# Questions at the Interface: A Minibinder Against a MADF Domain-Containing Protein

The target is a MADF domain-containing protein from Spiruromorpha.

Target sequence: MAVRNTYTERDERLMWEHVFERLQIGDEAAYKPKGLKLWEDFEATGRTNKTASSLATHFRKAMYDHIEEAKLSMEQQLYIANQLSLPLSKRQQKT

Starting design, a minibinder: MAASSASEARRRLRLYRRAFRRNPKAVYRIAKAWLKRHGVDISDRDIRRMRLEEFARLLEQLLRQ

Predicted structure:
């Protein structure tokens, strides 16, 4: 059963800003933003009351493929698109 | 103040060029969305036929507003 929508535009903006900031410092977790580690780090910042698992799921399902809709500057969108366009290893069959 | 807007536009253009070389599909999606927000609706065919400098010129024009 789907939970009623708890993700606001502010939540999503903060999530994208987190991705942007972590990419800037070269955090390996940011290059796998559909994974859990990046969102565990975000949860720990205290800027959200959502769990890392919820954040990762929401990002993967609702945000990852829609960078052009992110509430960021165009420069931030281009930066993220540039960084995350890199091929990811396809060897992760056994995650 | 807009005192550094020309410098800012040049920096944005360099980022655009770099992103376009590495991930042109995402850049096309971003450019199309920003153009549409400014009232310019470009077809997928037309946007795929644009050269980098044409994109840069159009986007710089729109972002100056």
């Amino acid at each position: 059963m789907a939970v009623r929508n708890t993700y606001t535009e502010r939540d999503e903006r903060l999530m994208w800003e987190h991705v942007f900031e972590r990419l800037q410092i070269g955090d390996e977790a940011a290059y796998k933003p559909k994974g859990l580690k990046l969102w565990e780090d975000f949860e720990a910042t205290g800027r959200t009351n959502k769990t890392a698992s919820s954040l990762a799921t929401h990002f993967r399902k609702a945000m990852y493929d829609h960078i052009e809709e992110a509430k960021l500057s165009m420069e931030q969108q281009l930066y993220i698109a540039n960084q995350l366009s890199l091929p990811l290893s396809k060897r992760q069959q056994k995650t | 103040m807009a005192a550094s807007s020309a410098s800012e536009a040049r920096r944005r253009l360099r980022l655009y060029r770099r992103a376009f070389r590495r991930n042109p599909k995402a850049v096309y999606r971003i450019a199309k969305a920003w153009l549409k927000r400014h009232g310019v609706d470009i077809s997928d065919r037309d946007i795929r036929r644009m050269r980098l400098e044409e994109f840069a010129r159009l986007l710089e024009q729109l972002l100056r507003q």

Every structure and every outcome below is computed by a structure prediction model, and none has been tested in the laboratory.

## Helices 1 and 2 of the binder

Q: Round 1 makes four replacements in the starting design, which is the first working design: R11K/R12K/A19Y/I30D. On helix 1, R11 grazes the target's E75, R12 packs against E75 and forms a salt bridge with it, and A19 rests on the target's N82. On helix 2, I30 touches the target's I67, E68, M74, Q77 and L78. What follows?

A: The set is predicted to diminish binding, so the working design stays. The model finds no dependable placement for the variant, so its new contacts cannot be read. I30D is one suspect, since it sets a negative charge among nonpolar residues and beside E68, but the four are not separated.

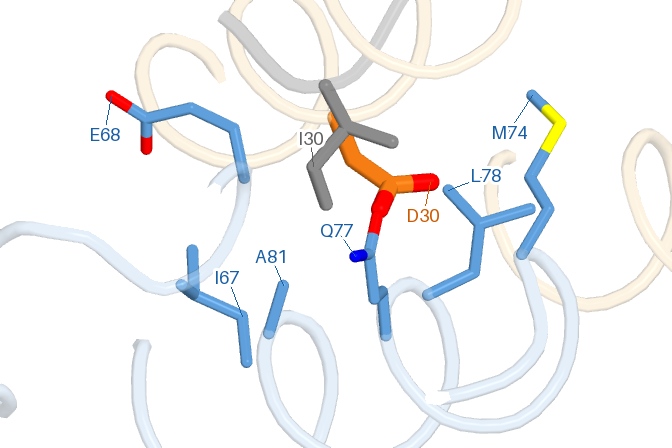
I30D, with the old side chain gray, the new one orange and the target's I67, E68, M74, Q77, L78 and A81 blue, the variant laid onto the earlier design's pose. Dashes in these pictures mark polar contacts in a single prediction; the text follows the consensus of the predictions, so the two can differ.

Q: Round 2 tries A6P/R18E/V27T/W34F. On helix 1, A6 has no steady target contact and R18 grazes the target's N82. On helix 2, V27 packs on the target's L78, while W34 packs on S73 and M74 and hydrogen-bonds to Q77. Is this better or worse?

A: Better: a predicted gain, and all four replacements are carried forward. F34 keeps M74 but gives up S73 and Q77. T27 still meets L78, and E18 still grazes N82. Elsewhere, the binder's Y16 gains M74 and L63 loses it. Nonpolar F34 plausibly suits M74, though no single replacement can claim the gain.

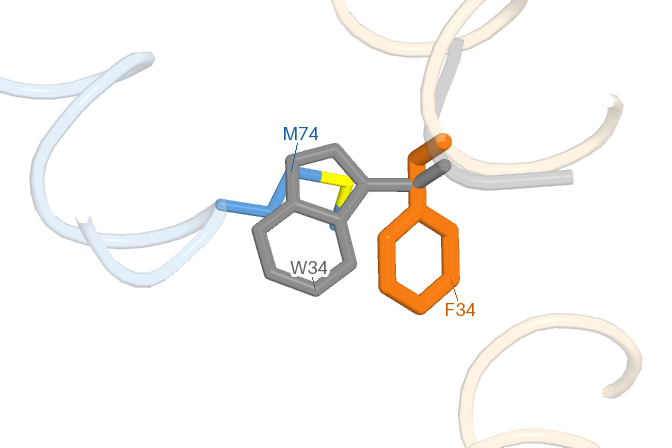
W34F beside the target's M74, the old binder laid onto the new pose.

Q: Round 3 applies R11K/R12L/T27I/R29H. R11 now has no steady contact, and R12 packs on the target's E75. On helix 2, T27 packs on L78. R29 packs on the target's E68 and L88, forms a salt bridge with E68 and hydrogen-bonds to the backbone of D65. What does the set do?

A: It is predicted to bind far worse, and the working design is kept. The modelled pose is too uncertain to show new contacts. Histidine is mostly uncharged near neutral pH, so R29H may weaken the pairing with E68, but three other replacements came with it.

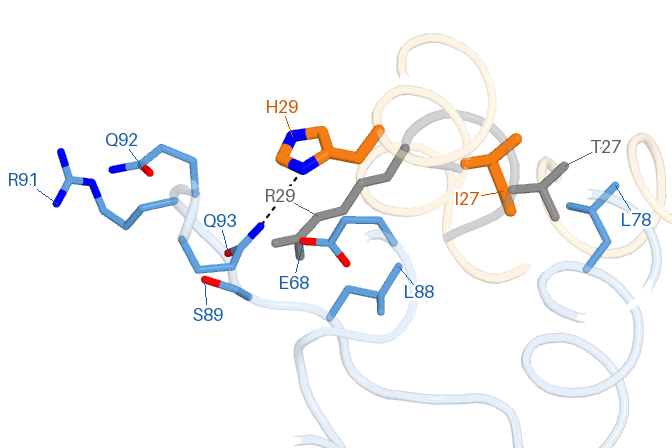
R29H and T27I, with the target's E68, L78, L88, S89, R91, Q92 and Q93.

Q: Round 4 brings M1S/R12V/Y28R/A33K. M1, in a loop, and Y28, on helix 2, have no steady target contact. R12 packs on the target's E75, and A33, on helix 2, packs on E68. Does the working design change?

A: Yes. The set is predicted to boost binding, and all four replacements stay. K33 packs on E68 and E69 and adds a salt bridge with E69, while V12 still packs on E75. S1 and R28 touch nothing steadily. Some contacts go: Y16 with M74, T27 with L78, and R37 with the backbone of E68. A positive charge facing E69 is a likely help, but it is not isolated.

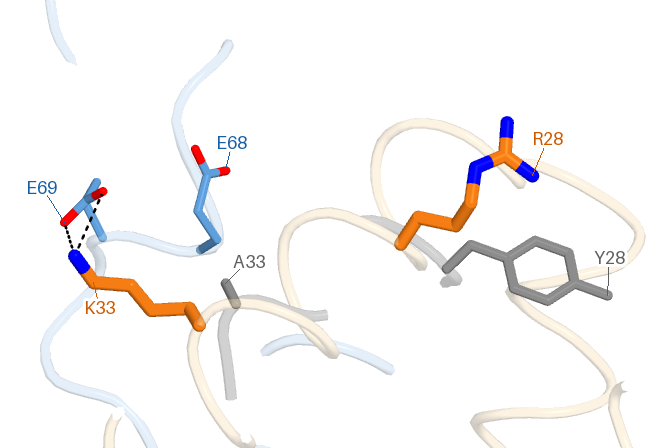
A33K and Y28R, with the target's E68 and E69.

## R29 and the target's E68

Q: Round 5 makes one replacement, R29H. The arginine packs on the target's E68, forms a salt bridge with it and hydrogen-bonds to the backbone of D65. Can histidine stand in?

A: Not according to the model, which gives a large predicted loss, so R29 stays. H29 still packs on E68, but the salt bridge and the hydrogen bond are gone. The binder's R22 gains a hydrogen bond to the backbone of N82, and N23 loses its packing on S85. Losing most of the positive charge beside E68 is the likely reason.

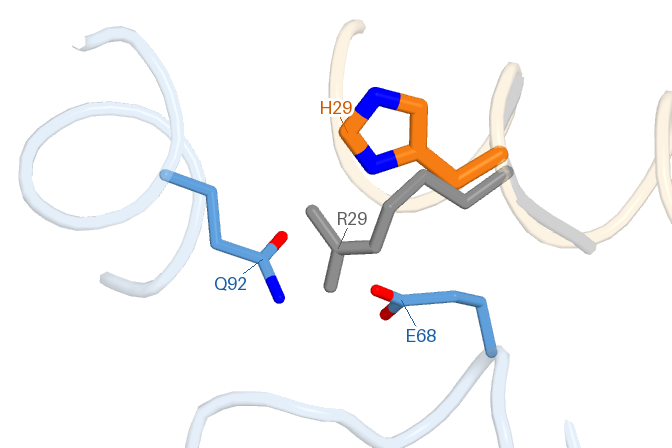
R29H, with the target's E68 and Q92, the old binder laid onto the new pose.

Q: Round 6 combines L15Y/I30V/A31Y/F55H. L15, on helix 1, packs on the target's E75 and L78. I30 spans I67, E68, M74, Q77 and L78, its neighbour A31 grazes M74, and F55, on helix 4, packs on M74. How does the set fare?

A: Binding is predicted to be much worse, and the working design is unchanged. No reliable arrangement of the two chains emerges. The larger side chains at 15 and 31 may crowd the interface, but the round cannot say which replacement matters.

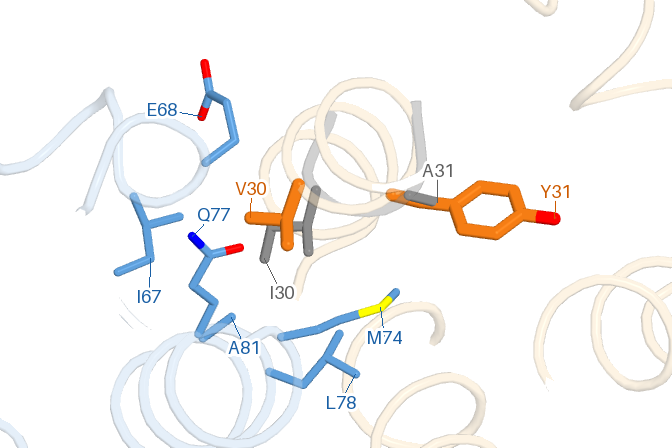
I30V and A31Y, with the target's I67, E68, M74, Q77, L78 and A81, the variant laid onto the earlier design's pose.

## Helix 1 beside L78 and N82

Q: Round 7 tests A19N alone. A19 only grazes the target's L78 and N82. Does a side chain that can hydrogen-bond do better?

A: The replacement is predicted to diminish binding and is dropped. N19 does make more contacts, packing on L78, A81 and N82 and hydrogen-bonding to the backbone of L78 and N82, but the binder's Y16 loses L78. The new contacts do not explain the loss. Perhaps a larger, polar side chain costs more here than it returns.

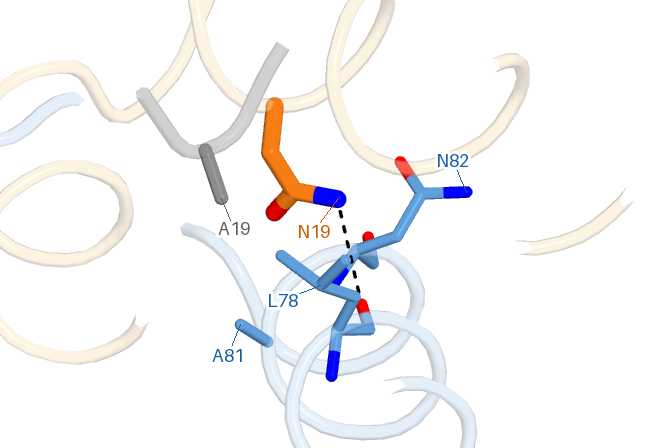
A19N, with the target's L78, A81 and N82.

Q: Round 8 makes L15A alone. L15 packs on the target's E75 and L78. What happens when most of that side chain is removed?

A: A predicted gain follows, and A15 joins the working design. A15 keeps L78 and gives up E75, while the binder's R11 now packs on E75. The smaller side chain may leave room for R11 there.

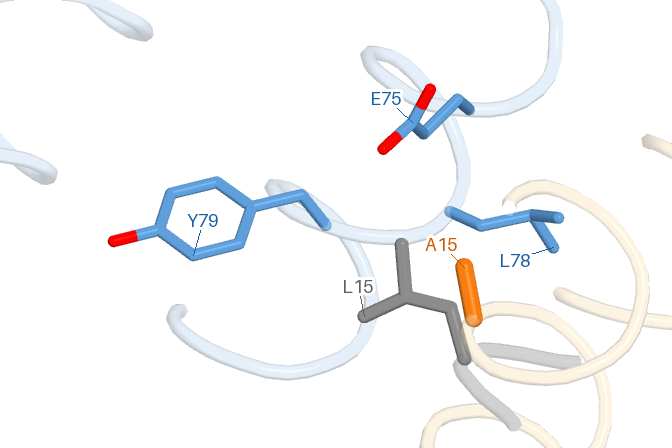
L15A, with the target's E75, L78 and Y79.

## Charged and aromatic positions

Q: Round 9 sets R11K/R29H/K33E/F55W together. R11 packs on the target's E75 and R29 on E68, each with a salt bridge. K33 packs on E68 and E69 and pairs with E69, and F55 packs on M74. What does the model make of it?

A: It predicts a large loss, and none of the four is kept. The pose is not trustworthy enough to list contacts. R29H alone was already predicted to cost a great deal, so it could account for this result. K33E also puts a negative charge near E68 and E69, but its own effect stays unknown.

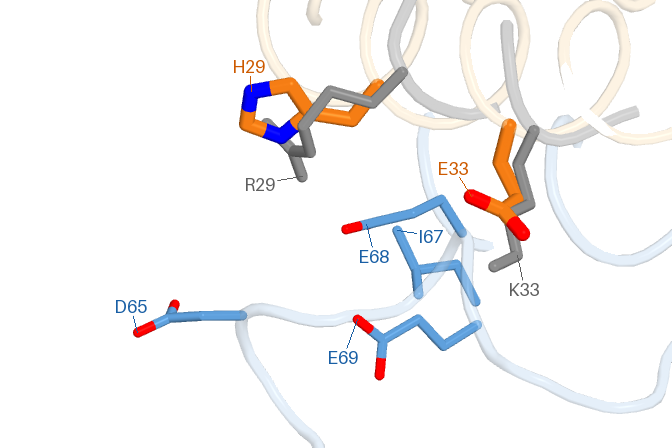
R29H and K33E, with the target's D65, I67, E68 and E69.

Q: Round 10 replaces one aromatic residue with another, Y16F, on helix 1. Y16 packs on the target's L78. Does its hydroxyl group matter?

A: Without it, the binder is predicted to bind better, and F16 is carried forward. F16 still packs on L78. The binder's L59 gains M74, while V12 and F55 lose it. A fully nonpolar ring probably suits leucine better.

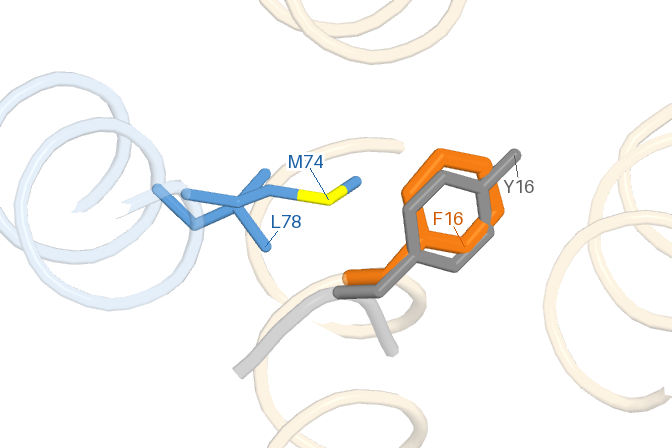
Y16F, with the target's M74 and L78.

Q: Round 11 makes R57A on helix 4, where R57 has no steady target contact. Is anything lost?

A: Predicted binding is essentially unchanged, and the working design keeps R57. A57 touches nothing steadily either, which fits the flat result.

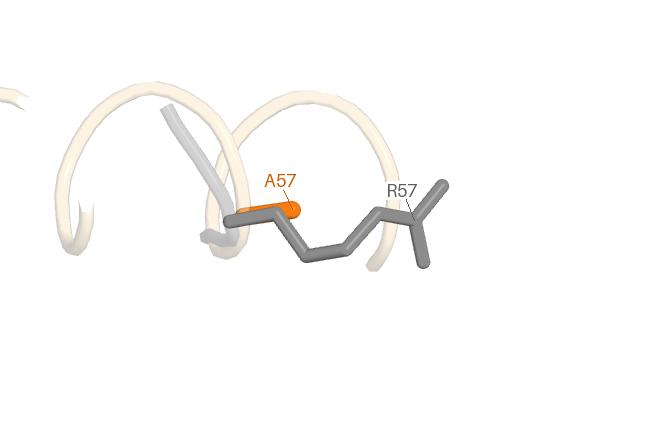
R57A, with no target residue close enough to be drawn.

## I30 and the residues around it

Q: Round 12 tries F16M/R22H/R29A/I30H. F16 packs on the target's L78. R22, near the end of helix 1, packs on L86 with the like-charged K90 close by. R29 holds E68 and the backbone of D65, and I30 spans I67, E68, M74, Q77 and L78. What is the verdict?

A: Much weaker binding is predicted, so the working design stands. The model cannot settle where the variant sits. R29A removes the charge that pairs with E68, a likely contributor among four.

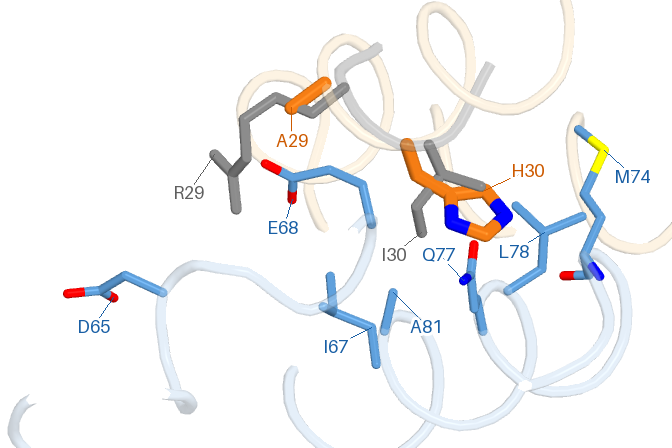
I30H and R29A, with the target's D65, I67, E68, M74, Q77, L78 and A81, the variant laid onto the earlier design's pose.

Q: Round 13 keeps R29 and makes R11Q/E18K/R22S/I30T. R11 forms a salt bridge with the target's E75, E18 grazes N82, R22 packs on L86 near K90, and I30 has the same five partners. Does the design hold up?

A: The set is predicted to bind far worse and is set aside, again without a dependable pose. R11Q gives up the charge facing E75, and I30T puts a polar group among nonpolar neighbours. Either may contribute.

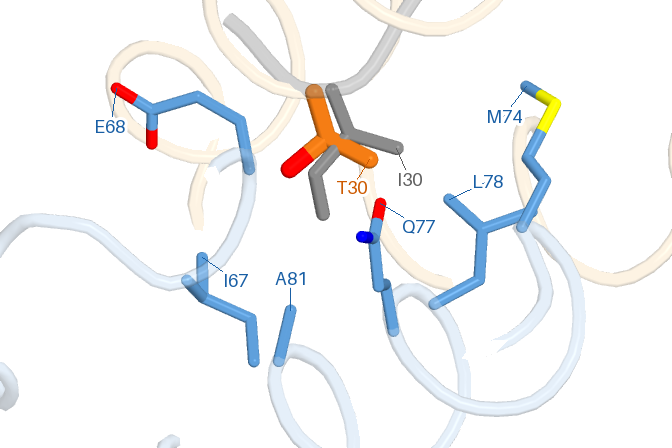
I30T, with the target's I67, E68, M74, Q77, L78 and A81, the variant laid onto the earlier design's pose.

Q: Round 14 changes only helix 2: A26Y/R29H/I30R/K33H. A26 grazes the target's I67 and A81. R29 pairs with E68 and bonds to the backbone of D65, I30 keeps its five partners, and K33 packs on E68 and pairs with E69. What is the effect?

A: There is a large predicted loss, and nothing is carried forward. New contacts cannot be assigned. R29H could explain the result by itself, so the other three remain unjudged.

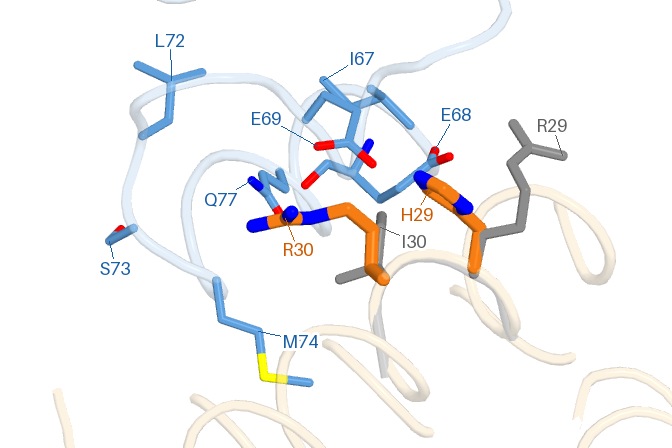
I30R and R29H, with the target's I67, E68, E69, L72, S73, M74 and Q77, the variant laid onto the earlier design's pose.

Q: Round 15 offers A15F/R22D/A26L/R29P. A15 packs on the target's L78, R22 on L86 near K90, and A26 grazes I67 and A81. R29 holds E68 and the backbone of D65. Better or worse?

A: Far worse, by the model's prediction, and the working design remains. The interface is not resolved. R29P loses the charge and places a proline, which often disturbs helices, within helix 2. That is a likely cause, though not an isolated one.

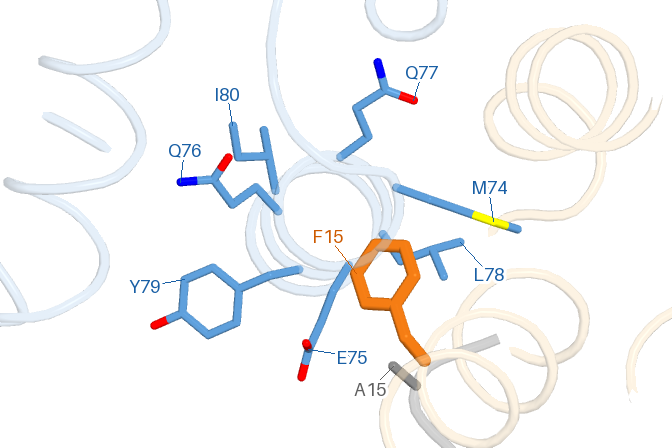
A15F, with the target's M74, E75, Q76, Q77, L78, Y79 and I80, the variant laid onto the earlier design's pose.

Q: Round 16 combines R11E/R22Y/I30M/F34V. R11 pairs with the target's E75, R22 packs on L86 near K90, I30 spans its five partners, and F34 packs on M74. How does this mix do?

A: It is predicted to diminish binding greatly, and all four are discarded. No firm placement is found. R11E would set two negative charges facing each other, a plausible problem, but the others are not cleared.

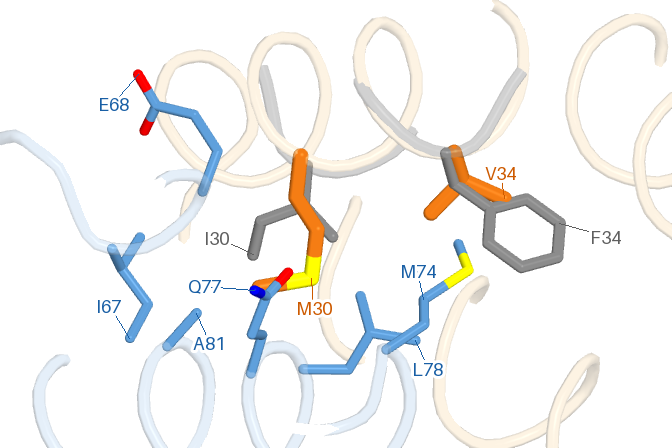
I30M and F34V, with the target's I67, E68, M74, Q77, L78 and A81, the variant laid onto the earlier design's pose.

Q: Round 17 makes E18N/N23F/I30A/K33Y. E18 grazes the target's N82. N23, in the loop after helix 1, packs on S85 and hydrogen-bonds to the backbone of A81. I30 keeps its five partners, and K33 packs on E68 and pairs with E69. What comes of it?

A: Another large predicted loss, and the working design stays as it is. The contacts cannot be read. N23F and K33Y each remove a polar or charged partner, and I30A removes bulk. Any of these may matter.

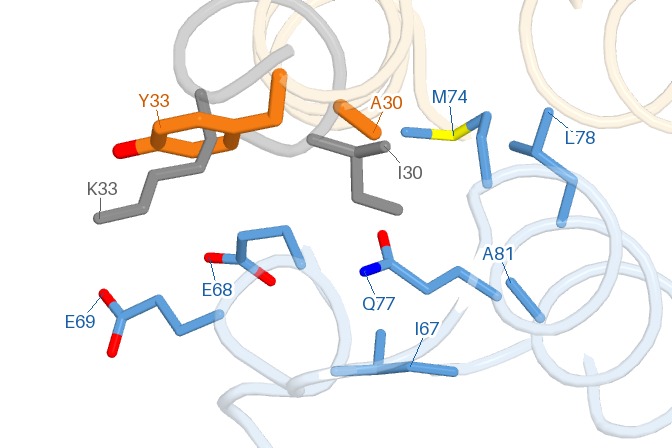
I30A and K33Y, with the target's I67, E68, E69, M74, Q77, L78 and A81.

## The design that remains

The best design overall is the working design from round 10, with a large predicted gain over the start.

Final sequence: SAASSPSEARRVLRAFREAFRRNPKATRRIAKKFLKRHGVDISDRDIRRMRLEEFARLLEQLLRQ

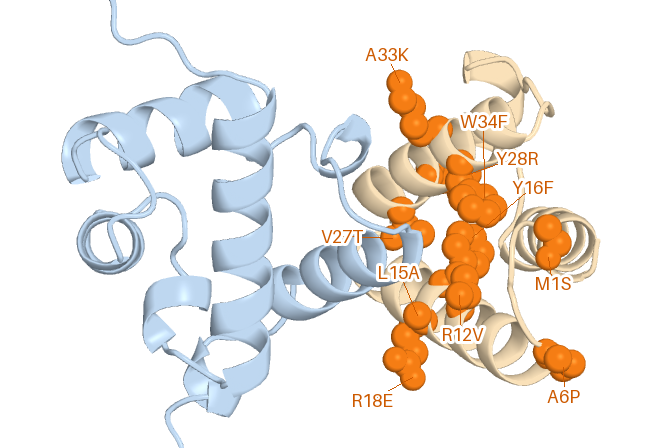
The whole final complex, target pale blue and binder pale orange, with the side chains that differ from the start as orange spheres.

## What this target wants from a binder

The predictions favor positive charge facing the target's acidic residues. R29, beside E68, is the clearest case: histidine alone brings a large predicted loss, and alanine and proline fail in company. R11 opposite E75 and K33 opposite E69 fit the same pattern, but their replacements were only tried in groups.

Around the target's M74 and L78, the predictions favor nonpolar side chains of the right size. Position 16 does better with phenylalanine than tyrosine, and position 15 better with alanine than leucine. Position 19 is best left as small alanine, since asparagine alone is predicted to be worse. F34 and L59 both pack on M74. F34 arrived in a group that gained, and L59 was never replaced.

I30 has the broadest contact, and isoleucine is the safe choice. Each of its seven substitutes, even the similar valine and methionine, sat in a group that failed, so none has been judged alone. The same caution covers R22, by L86, and N23, by A81 and S85.

What to avoid, then, is losing the positive charge at 29 and, with less certainty, adding negative charge near E68, E69 and E75 or bulk at 15. Position 57, away from the target, appears free to vary.